Scientist: The surface our binder covers is a patch of helix, strand and loop on a pyridoxamine 5'-phosphate oxidase N-terminal domain-containing protein from Eubacteriales.

The target sequence is: MEKKELNQKILKFISEAGFFFFATTEDGMPRVRPLAYIEEIKDELIIAISTTKAMAKQIDAKPDFEICASTPETWLRIKGTAQSVTDKDVIAKAMECPVVKATYTEETVGARYLVLDSVEYFSLTGEYSRWK

The starting design, an 89-residue minibinder, is: SNYSVSELAKLIEDAANQEDISGLVDEIADVLSELGDKVPKDSEINKIIFALLFMLYDDEDEFDEEKQREIKKALRILVEEVKEYLKSQ

Co-folded model of the target and the binder:
């Protein structure tokens, strides 16, 4: 599957799910929280972060992540690494989104782009598909 | 309760104007949840509500004065989004 097509399928699924759970590692143990913002900017999937808070420190220490997003009957599992965004235009674009603007400050807002290792789709009716 | 979208926005605005919201977390969450049920599920309003509910209950970061200021800012932005939504009805 082409990268652009893969990104669009992921975004469509997460839009239908409403939010997604983002898992990180802290001192060898998993940490997970729900997030609502993910966008494709300059061909990369982007999440927003606050650079001074716990999730950012966890990603900085170990960039491995897993995403789980679900509808009532289906879910998507995404594994990969979250990499620092240094392009300020990407961060500025993310801040145009109302939920990002509401929940982050210009002084501490950052972003991570997601390098995808695997993407798996599952349904409770037994459907399975590996998108990556 | 059965508040209108406009009444819920007023309650949210009143909460944003409090000096200390640490004793209002559950009340704010109830108002946010009712508002979310009354607007489209895929709306920007519901995305902001989701983020606010997380901020209110998340234990990864301390519930200090900085976090309260962040929550109040998000509440005020939410009120602006509700006002825009109501204008479009």
């Amino acid at each position: 599957m082409e990268k652009k097509e893969l990104n669009q399928k992921i975004l469509k699924f997460i839009s239908e799910a409403g939010f997604f759970f983002f898992a990180t590692t802290e001192d060898g143990m998993p940490r997970v929280r729900p997030l609502a913002y993910i966008e494709e900017i300059k061909d990369e999937l982007i999440i927003a972060i606050s650079t001074t808070k716990a999730m950012a420190k966890q990603i900085d220490a170990k960039p491995d992540f897993e995403i789980c997003a679900s509808t009532p009957e289906t879910w998507l599992r995404i594994k990969g690494t979250a990499q620092s965004v240094t392009d300020k235009d990407v961060i500025a674009k993310a801040m145009e989104c109302p939920v990002v603007k509401a929940t982050y400050t210009e002084e501490t807002v950052g972003a991570r782009y997601l390098v995808l290792d695997s993407v798996e789709y599952f349904s409770l009716t037994g459907e399975y598909s590996r998108w990556k | 309760s059965n508040y209108s979208v406009s009444e819920l926005a007023k309650l949210i605005e009143d909460a944003a104007n409090q000096e200390d919201i640490s004793g209002l977390v559950d009340e704010i969450a109830d108002v946010l949840s009712e508002l979310g049920d009354k607007v489209p599920k895929d709306s920007e309003i519901n995305k902001i509500i989701f983020a606010l509910l997380f901020m209110l209950y998340d234990d990864e970061d301390e519930f200090d004065e900085e976090k309260q200021r962040e929550i109040k800012k998000a509440l005020r932005i939410l009120v602006e989004e509700v006002k825009e939504y109501l204008k479009s009805q």

How do they meet?

Colleague: The binder's third and fourth helices lie against the target's largely nonpolar Pro98, Val99 and Ala102. The third also reaches the target's Phe19 and Pro34, while acidic binder residues approach its Arg31, Arg33 and Lys53. All structures and binding changes here are computed, and none is confirmed by measurement.

Scientist: The first trial changes the binder's lysine 47 to leucine. The lysine rests against the target's Val99. Rate it as positive, negative or null for predicted affinity.

Colleague: Null, most likely. Leucine keeps that contact, though the binder's Ile48 loses the target's Pro98. Lysine's hydrocarbon stem probably already serves Val99 well enough.

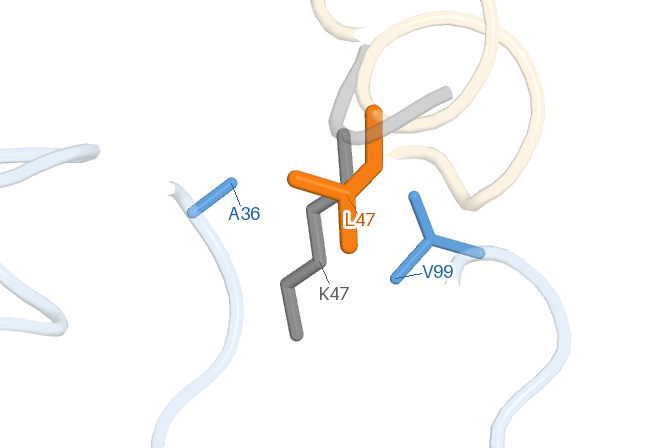
Lysine 47 to leucine, with the old side chain gray, the new one orange, and the target's Ala36 and Val99 blue. Here and below, any dashes link polar atoms that lie close in one sampled model; the text counts only contacts that most of the models share.

Scientist: Next is methionine 55 to lysine, where the methionine touches the target's Thr103. Is this a weaker or stronger partner in the predictions?

Colleague: Apparently neither. The lysine sits near the like charge of the target's Lys53, and the binder's Phe50 loses the target's Ala36. Neither seems to cost much.

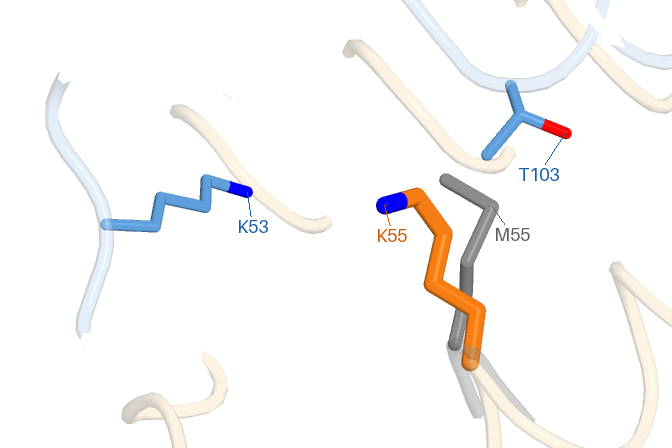
Methionine 55 to lysine, with the target's Lys53 and Thr103.

Scientist: Tyr57 has no steady contact with the target. Is tyrosine 57 to phenylalanine a predicted downgrade?

Colleague: No, essentially a lateral move. Phenylalanine makes no steady contact either, so the missing hydroxyl presumably matters little.

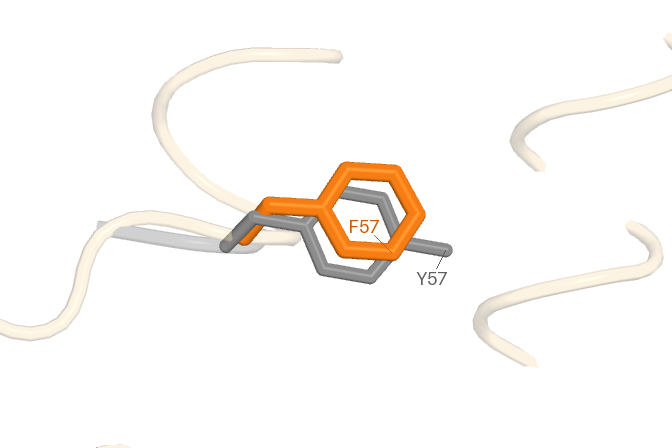
Tyrosine 57 to phenylalanine, with no target residue close enough to draw.

Scientist: Back to the lysine against the target's Val99. How do you rate lysine 47 to tyrosine for predicted affinity?

Colleague: Null, most likely. The ring also leans on Val99, which seems content with any of these sources of nonpolar surface.

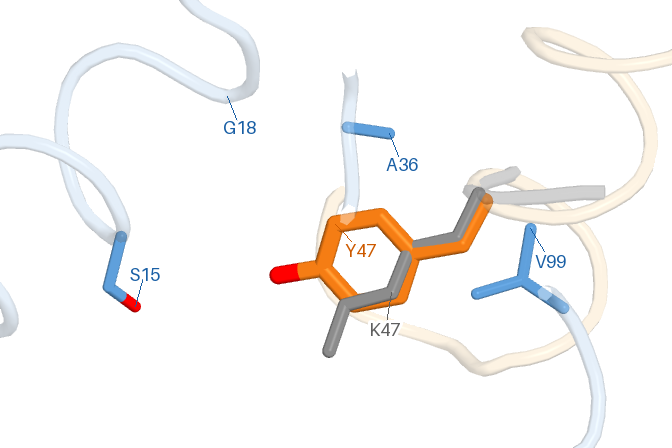
Lysine 47 to tyrosine, with the target's Ser15, Gly18, Ala36 and Val99.

Scientist: Glu70 forms a salt bridge with the target's Lys53. Does glutamate 70 to valine make a weaker or stronger modelled partner?

Colleague: Apparently neither. Valine gives up the bridge and only grazes the target's Ala102, Thr103 and Thr105, so that charge pair looks dispensable.

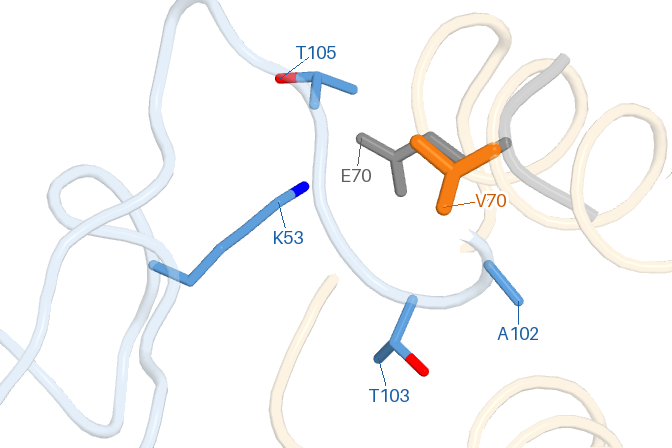
Glutamate 70 to valine, with the target's Lys53, Ala102, Thr103 and Thr105.

Scientist: Ala74 nestles against the target's Ala102. Should we expect alanine 74 to aspartate to be a downgrade?

Colleague: Yes, a large one, and the prediction finds no convincing way to dock the binder. I infer that this close, nonpolar contact cannot accommodate a larger, charged group.

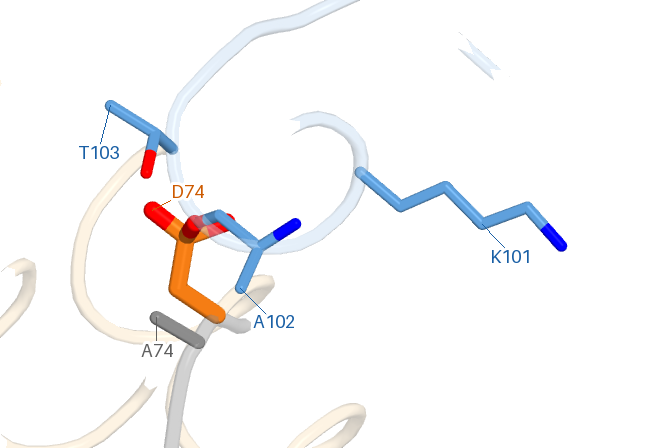
Alanine 74 to aspartate, with the target's Lys101, Ala102 and Thr103.

Scientist: Now rate isoleucine 48 to arginine for predicted affinity. The isoleucine covers the target's Pro98, Val99 and Ala102.

Colleague: Negative, most likely. Arginine retains only Ala102. The binder's Glu44 loses Pro98, its Lys47 loses Val99, and its Glu60 loses a salt bridge to Arg31, although its Glu66 gains a hydrogen bond to the target's Thr52. A long, charged side chain probably unsettles this nonpolar patch.

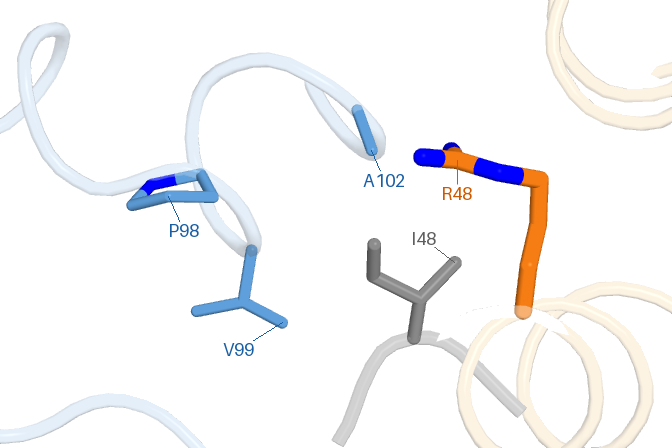
Isoleucine 48 to arginine, with the target's Pro98, Val99 and Ala102.

Scientist: Glu44 lies against the target's Pro98. Is glutamate 44 to isoleucine predicted to bind more weakly or more strongly?

Colleague: Apparently neither. Isoleucine touches Pro98 too, while the binder's Ile48 slips off it, so extra hydrophobicity seems to bring no net gain.

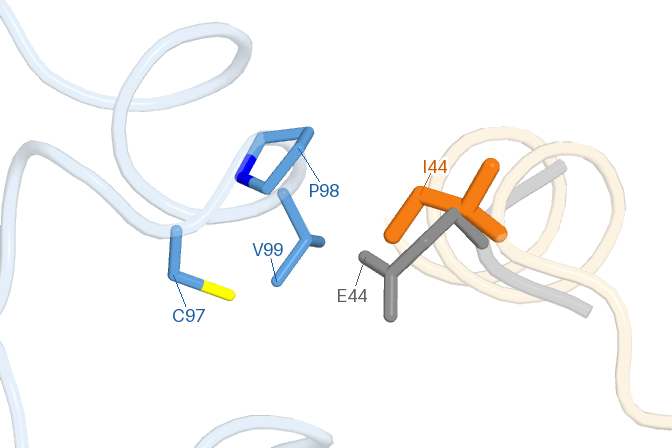
Glutamate 44 to isoleucine, with the target's Cys97, Pro98 and Val99.

Scientist: The best design so far is still the original, with Glu70 bridging to the target's Lys53. Is glutamate 70 to asparagine a predicted downgrade?

Colleague: No, an upgrade, and we carry it forward. Asparagine only brushes the target's Thr105. The binder's Asp61 now bridges to Lys53 and its Glu44 reaches Val99, while its Glu60 loses the bridges to Arg31 and Arg33, and its Phe54 leaves Arg33. This rearrangement may explain the gain. Removing the charge is not enough, since valine does that too.

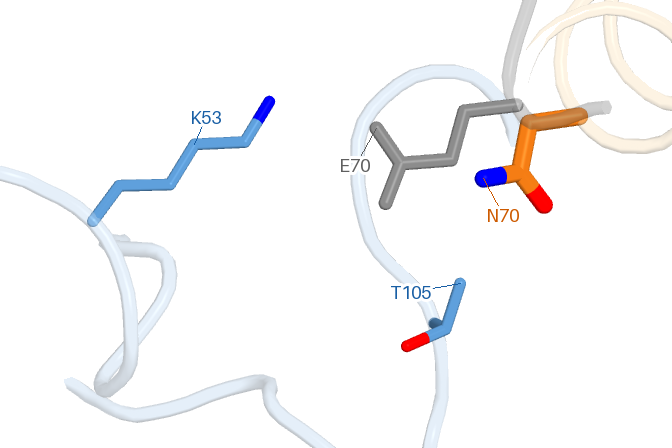
Glutamate 70 to asparagine, with the target's Lys53 and Thr105.

Scientist: The next trial combines glutamate 44 to aspartate, glutamate 60 to asparagine and glutamate 81 to leucine. On the target, Glu44 now touches Pro98 and Val99 and hydrogen-bonds to Val99's backbone, Glu60 skims Ala54, and Glu81 meets Pro98. What is your rating for predicted affinity?

Colleague: Negative, most likely. Asp44 keeps only Pro98, Asn60 has no steady partner, and Leu81 stays on Pro98. The binder's Lys73 gains the target's Ala102, but its Asp61 loses the bridge to Lys53. Aspartate may be too short to reach Val99, though no mutation can be blamed individually.

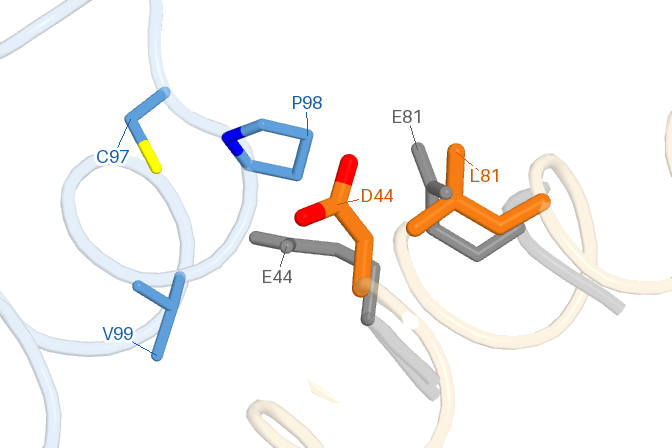
Glutamate 44 to aspartate and glutamate 81 to leucine, with the target's Cys97, Pro98 and Val99.

Scientist: Take aspartate 42 to glycine, lysine 73 to arginine and alanine 74 to glutamate together. Asp42 grazes the target's Ser15, Lys73 hydrogen-bonds to the backbone of its Lys101 and Tyr104, and Ala74 meets its Ala102. Is the modelled partner weaker or stronger?

Colleague: Far weaker, it appears, with no reliable bound arrangement. Glu74 is a suspect, given the result with aspartate there, but the other mutations may contribute.

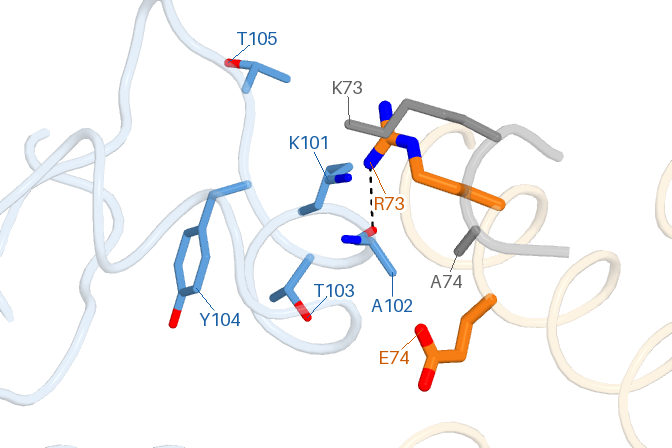
Lysine 73 to arginine and alanine 74 to glutamate, with the target's Lys101, Ala102, Thr103, Tyr104 and Thr105.

Scientist: Phe50 currently rests on the target's Phe19 and Pro34. Should we expect phenylalanine 50 to asparagine to be a downgrade?

Colleague: No, an upgrade, and it joins the best design so far. Asparagine hydrogen-bonds to the backbone of the target's Gly18, and the binder's Phe54 picks up Phe19 and Leu35. The smaller side chain plausibly satisfies a polar group while letting the neighboring ring take over the nonpolar contact.

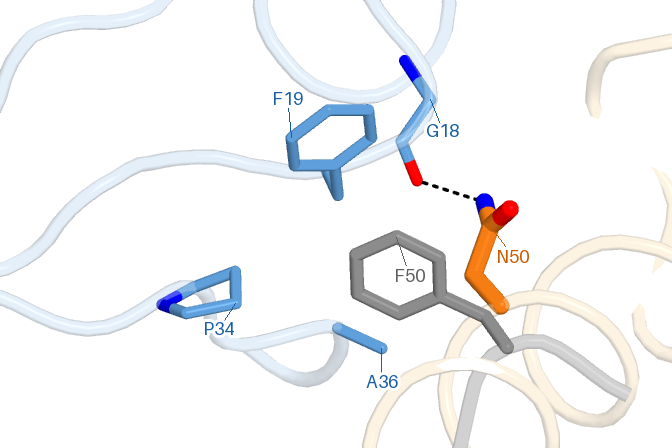
Phenylalanine 50 to asparagine, with the target's Gly18, Phe19, Pro34 and Ala36.

Scientist: On this background, rate tyrosine 57 to phenylalanine for predicted affinity. The tyrosine still has no steady target partner.

Colleague: Null, most likely. Phenylalanine again finds none, suggesting that this position lies outside the working interface.

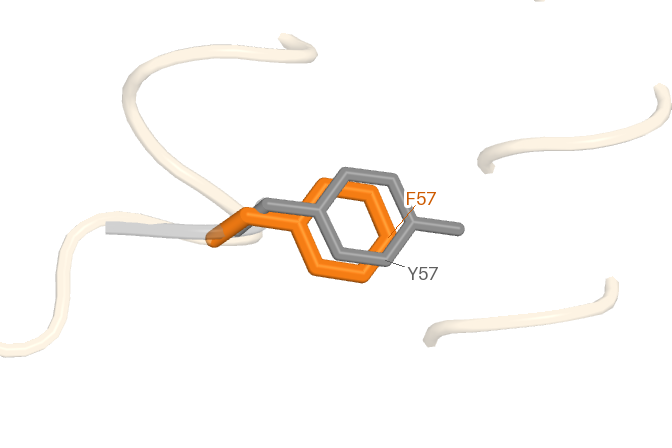
Tyrosine 57 to phenylalanine, with no target residue near enough to show.

Scientist: Now come isoleucine 48 to valine, phenylalanine 54 to tyrosine and aspartate 61 to glutamate. On the target, Ile48 touches Pro98 and Val99, Phe54 touches Phe19, Pro34 and Leu35, and Asp61 bridges to Lys53. Is predicted binding weaker or stronger?

Colleague: Much weaker, it appears. Val48 and Glu61 keep the same partners, but Tyr54 leaves Phe19 and Leu35 to lie against Arg33 and Pro34. Its hydroxyl may suit the nonpolar site poorly, although this trial cannot separate the mutations.

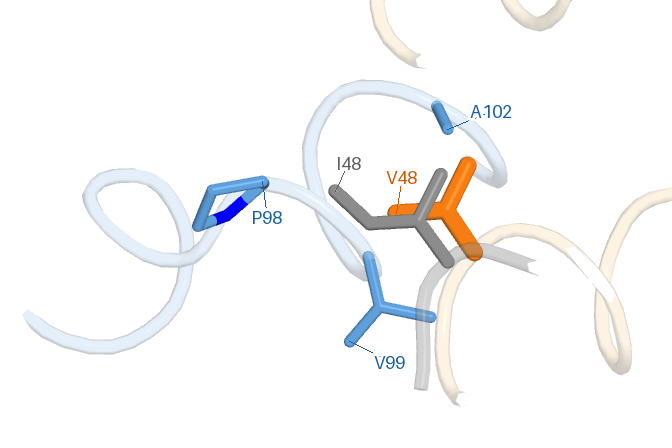
Isoleucine 48 to valine, with the target's Pro98, Val99 and Ala102.

Scientist: Consider tyrosine 3 to arginine, glutamate 44 to phenylalanine and asparagine 50 to tyrosine. Tyr3 has no steady target contact, Glu44 touches the target's Pro98 and Val99, and Glu44 and Asn50 hydrogen-bond to the backbone at Val99 and Gly18, respectively. Is this a predicted downgrade?

Colleague: Yes, a large one. Arg3 finds no lasting partner, Phe44 lies on the target's Cys97 and Pro98, and Tyr50 on its Gly18 and Phe19. The binder's Ile48 gains Ala102, while its Ile77 loses Pro98. The backbone hydrogen bonds vanish, and the rings may be poor compensation, though no mutation is isolated.

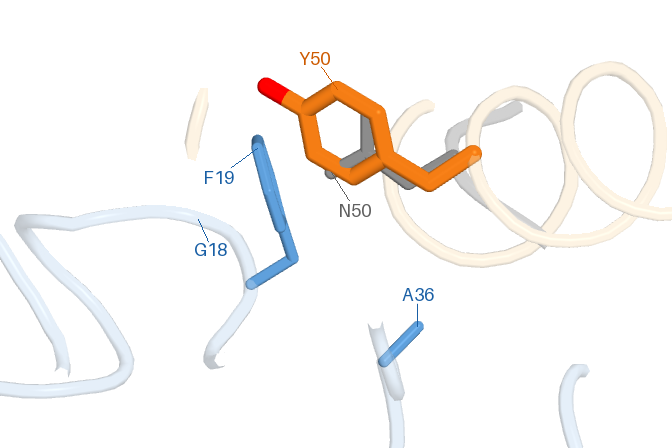
Asparagine 50 to tyrosine, with the target's Gly18, Phe19 and Ala36.

Scientist: Ile77 spans the target's Pro98, Lys101 and Ala102. How do you rate isoleucine 77 to valine for predicted affinity?

Colleague: Negative, most likely. Valine keeps Pro98 and Ala102 but loses Lys101. Isoleucine's extra carbon probably supplies the necessary reach.

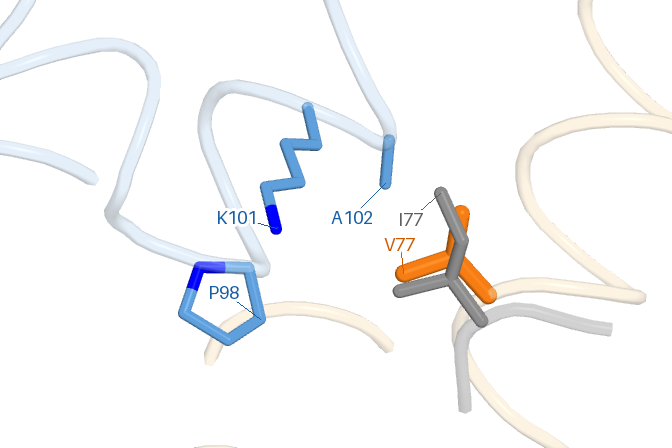
Isoleucine 77 to valine, with the target's Pro98, Lys101 and Ala102.

Scientist: Next are isoleucine 49 to alanine, alanine 51 to serine and aspartate 59 to proline. Ile49 and Asp59 lack steady target contacts, while Ala51 lightly touches the target's Ala36, Val99 and Thr103. Do we expect a weaker or stronger partner?

Colleague: Stronger, it appears, so all three carry forward. Ser51 hydrogen-bonds to Thr103, the binder's Ile48 gains the target's Ala102, and its Asp58 bridges to Lys53. Ala49 and Pro59 make no steady contact. Serine's hydroxyl may help, and proline may stiffen its loop, but the credit belongs to the set.

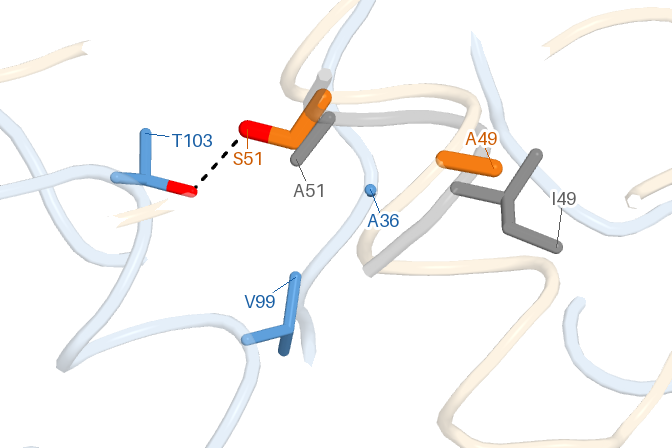
Alanine 51 to serine and isoleucine 49 to alanine, with the target's Ala36, Val99 and Thr103.

Scientist: Ala74 still sits against the target's Ala102. Is alanine 74 to tyrosine a predicted downgrade?

Colleague: Yes, a large one, with no trustworthy placement on the target. Tyrosine is uncharged, so the likely problem it shares with aspartate and glutamate here is size.

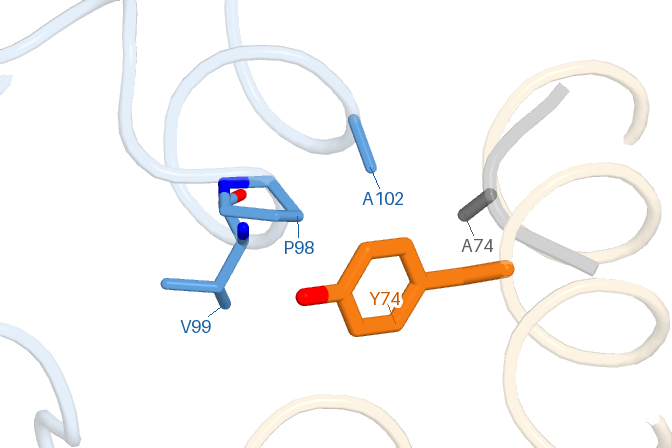
Alanine 74 to tyrosine, with the target's Pro98, Val99 and Ala102.

Scientist: Which design comes out best overall?

Colleague: The one combining Ala49, Asn50, Ser51, Pro59 and Asn70. It is predicted to bind far better than the start, with a confidently modelled interface.

Its sequence is: SNYSVSELAKLIEDAANQEDISGLVDEIADVLSELGDKVPKDSEINKIANSLLFMLYDPEDEFDEEKQRNIKKALRILVEEVKEYLKSQ

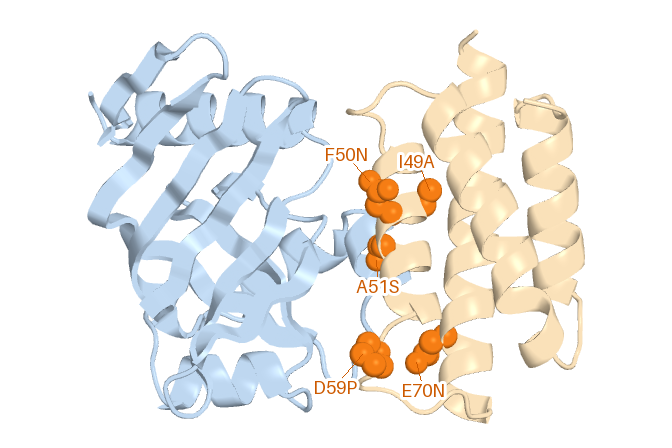
The final complex, with the target pale blue, the binder pale orange, and side chains that differ from the start as orange spheres.

Scientist: What does this target want from a binder?

Colleague: The predictions favor close nonpolar contact with the target's Pro98, Val99, Lys101 and Ala102, through isoleucines at binder positions 48 and 77 and a small alanine at 74. The binder's Phe54 covers the target's Phe19 and Pro34. At 50, asparagine is preferred to phenylalanine, although its bond to Gly18 is not evident in the final model. It is also preferred at 70.

Around that core, the favored design makes hydrogen bonds from Glu44 and Lys73 to the target's backbone and from Ser51 to its Thr103, and pairs Asp58 and Asp61 with its Lys53, though their individual worth is unresolved. Positions 47, 55 and 57 tolerate the changes tried. The predictions argue against arginine at 48, a shorter side chain at 77 and, most strongly, added bulk at 74.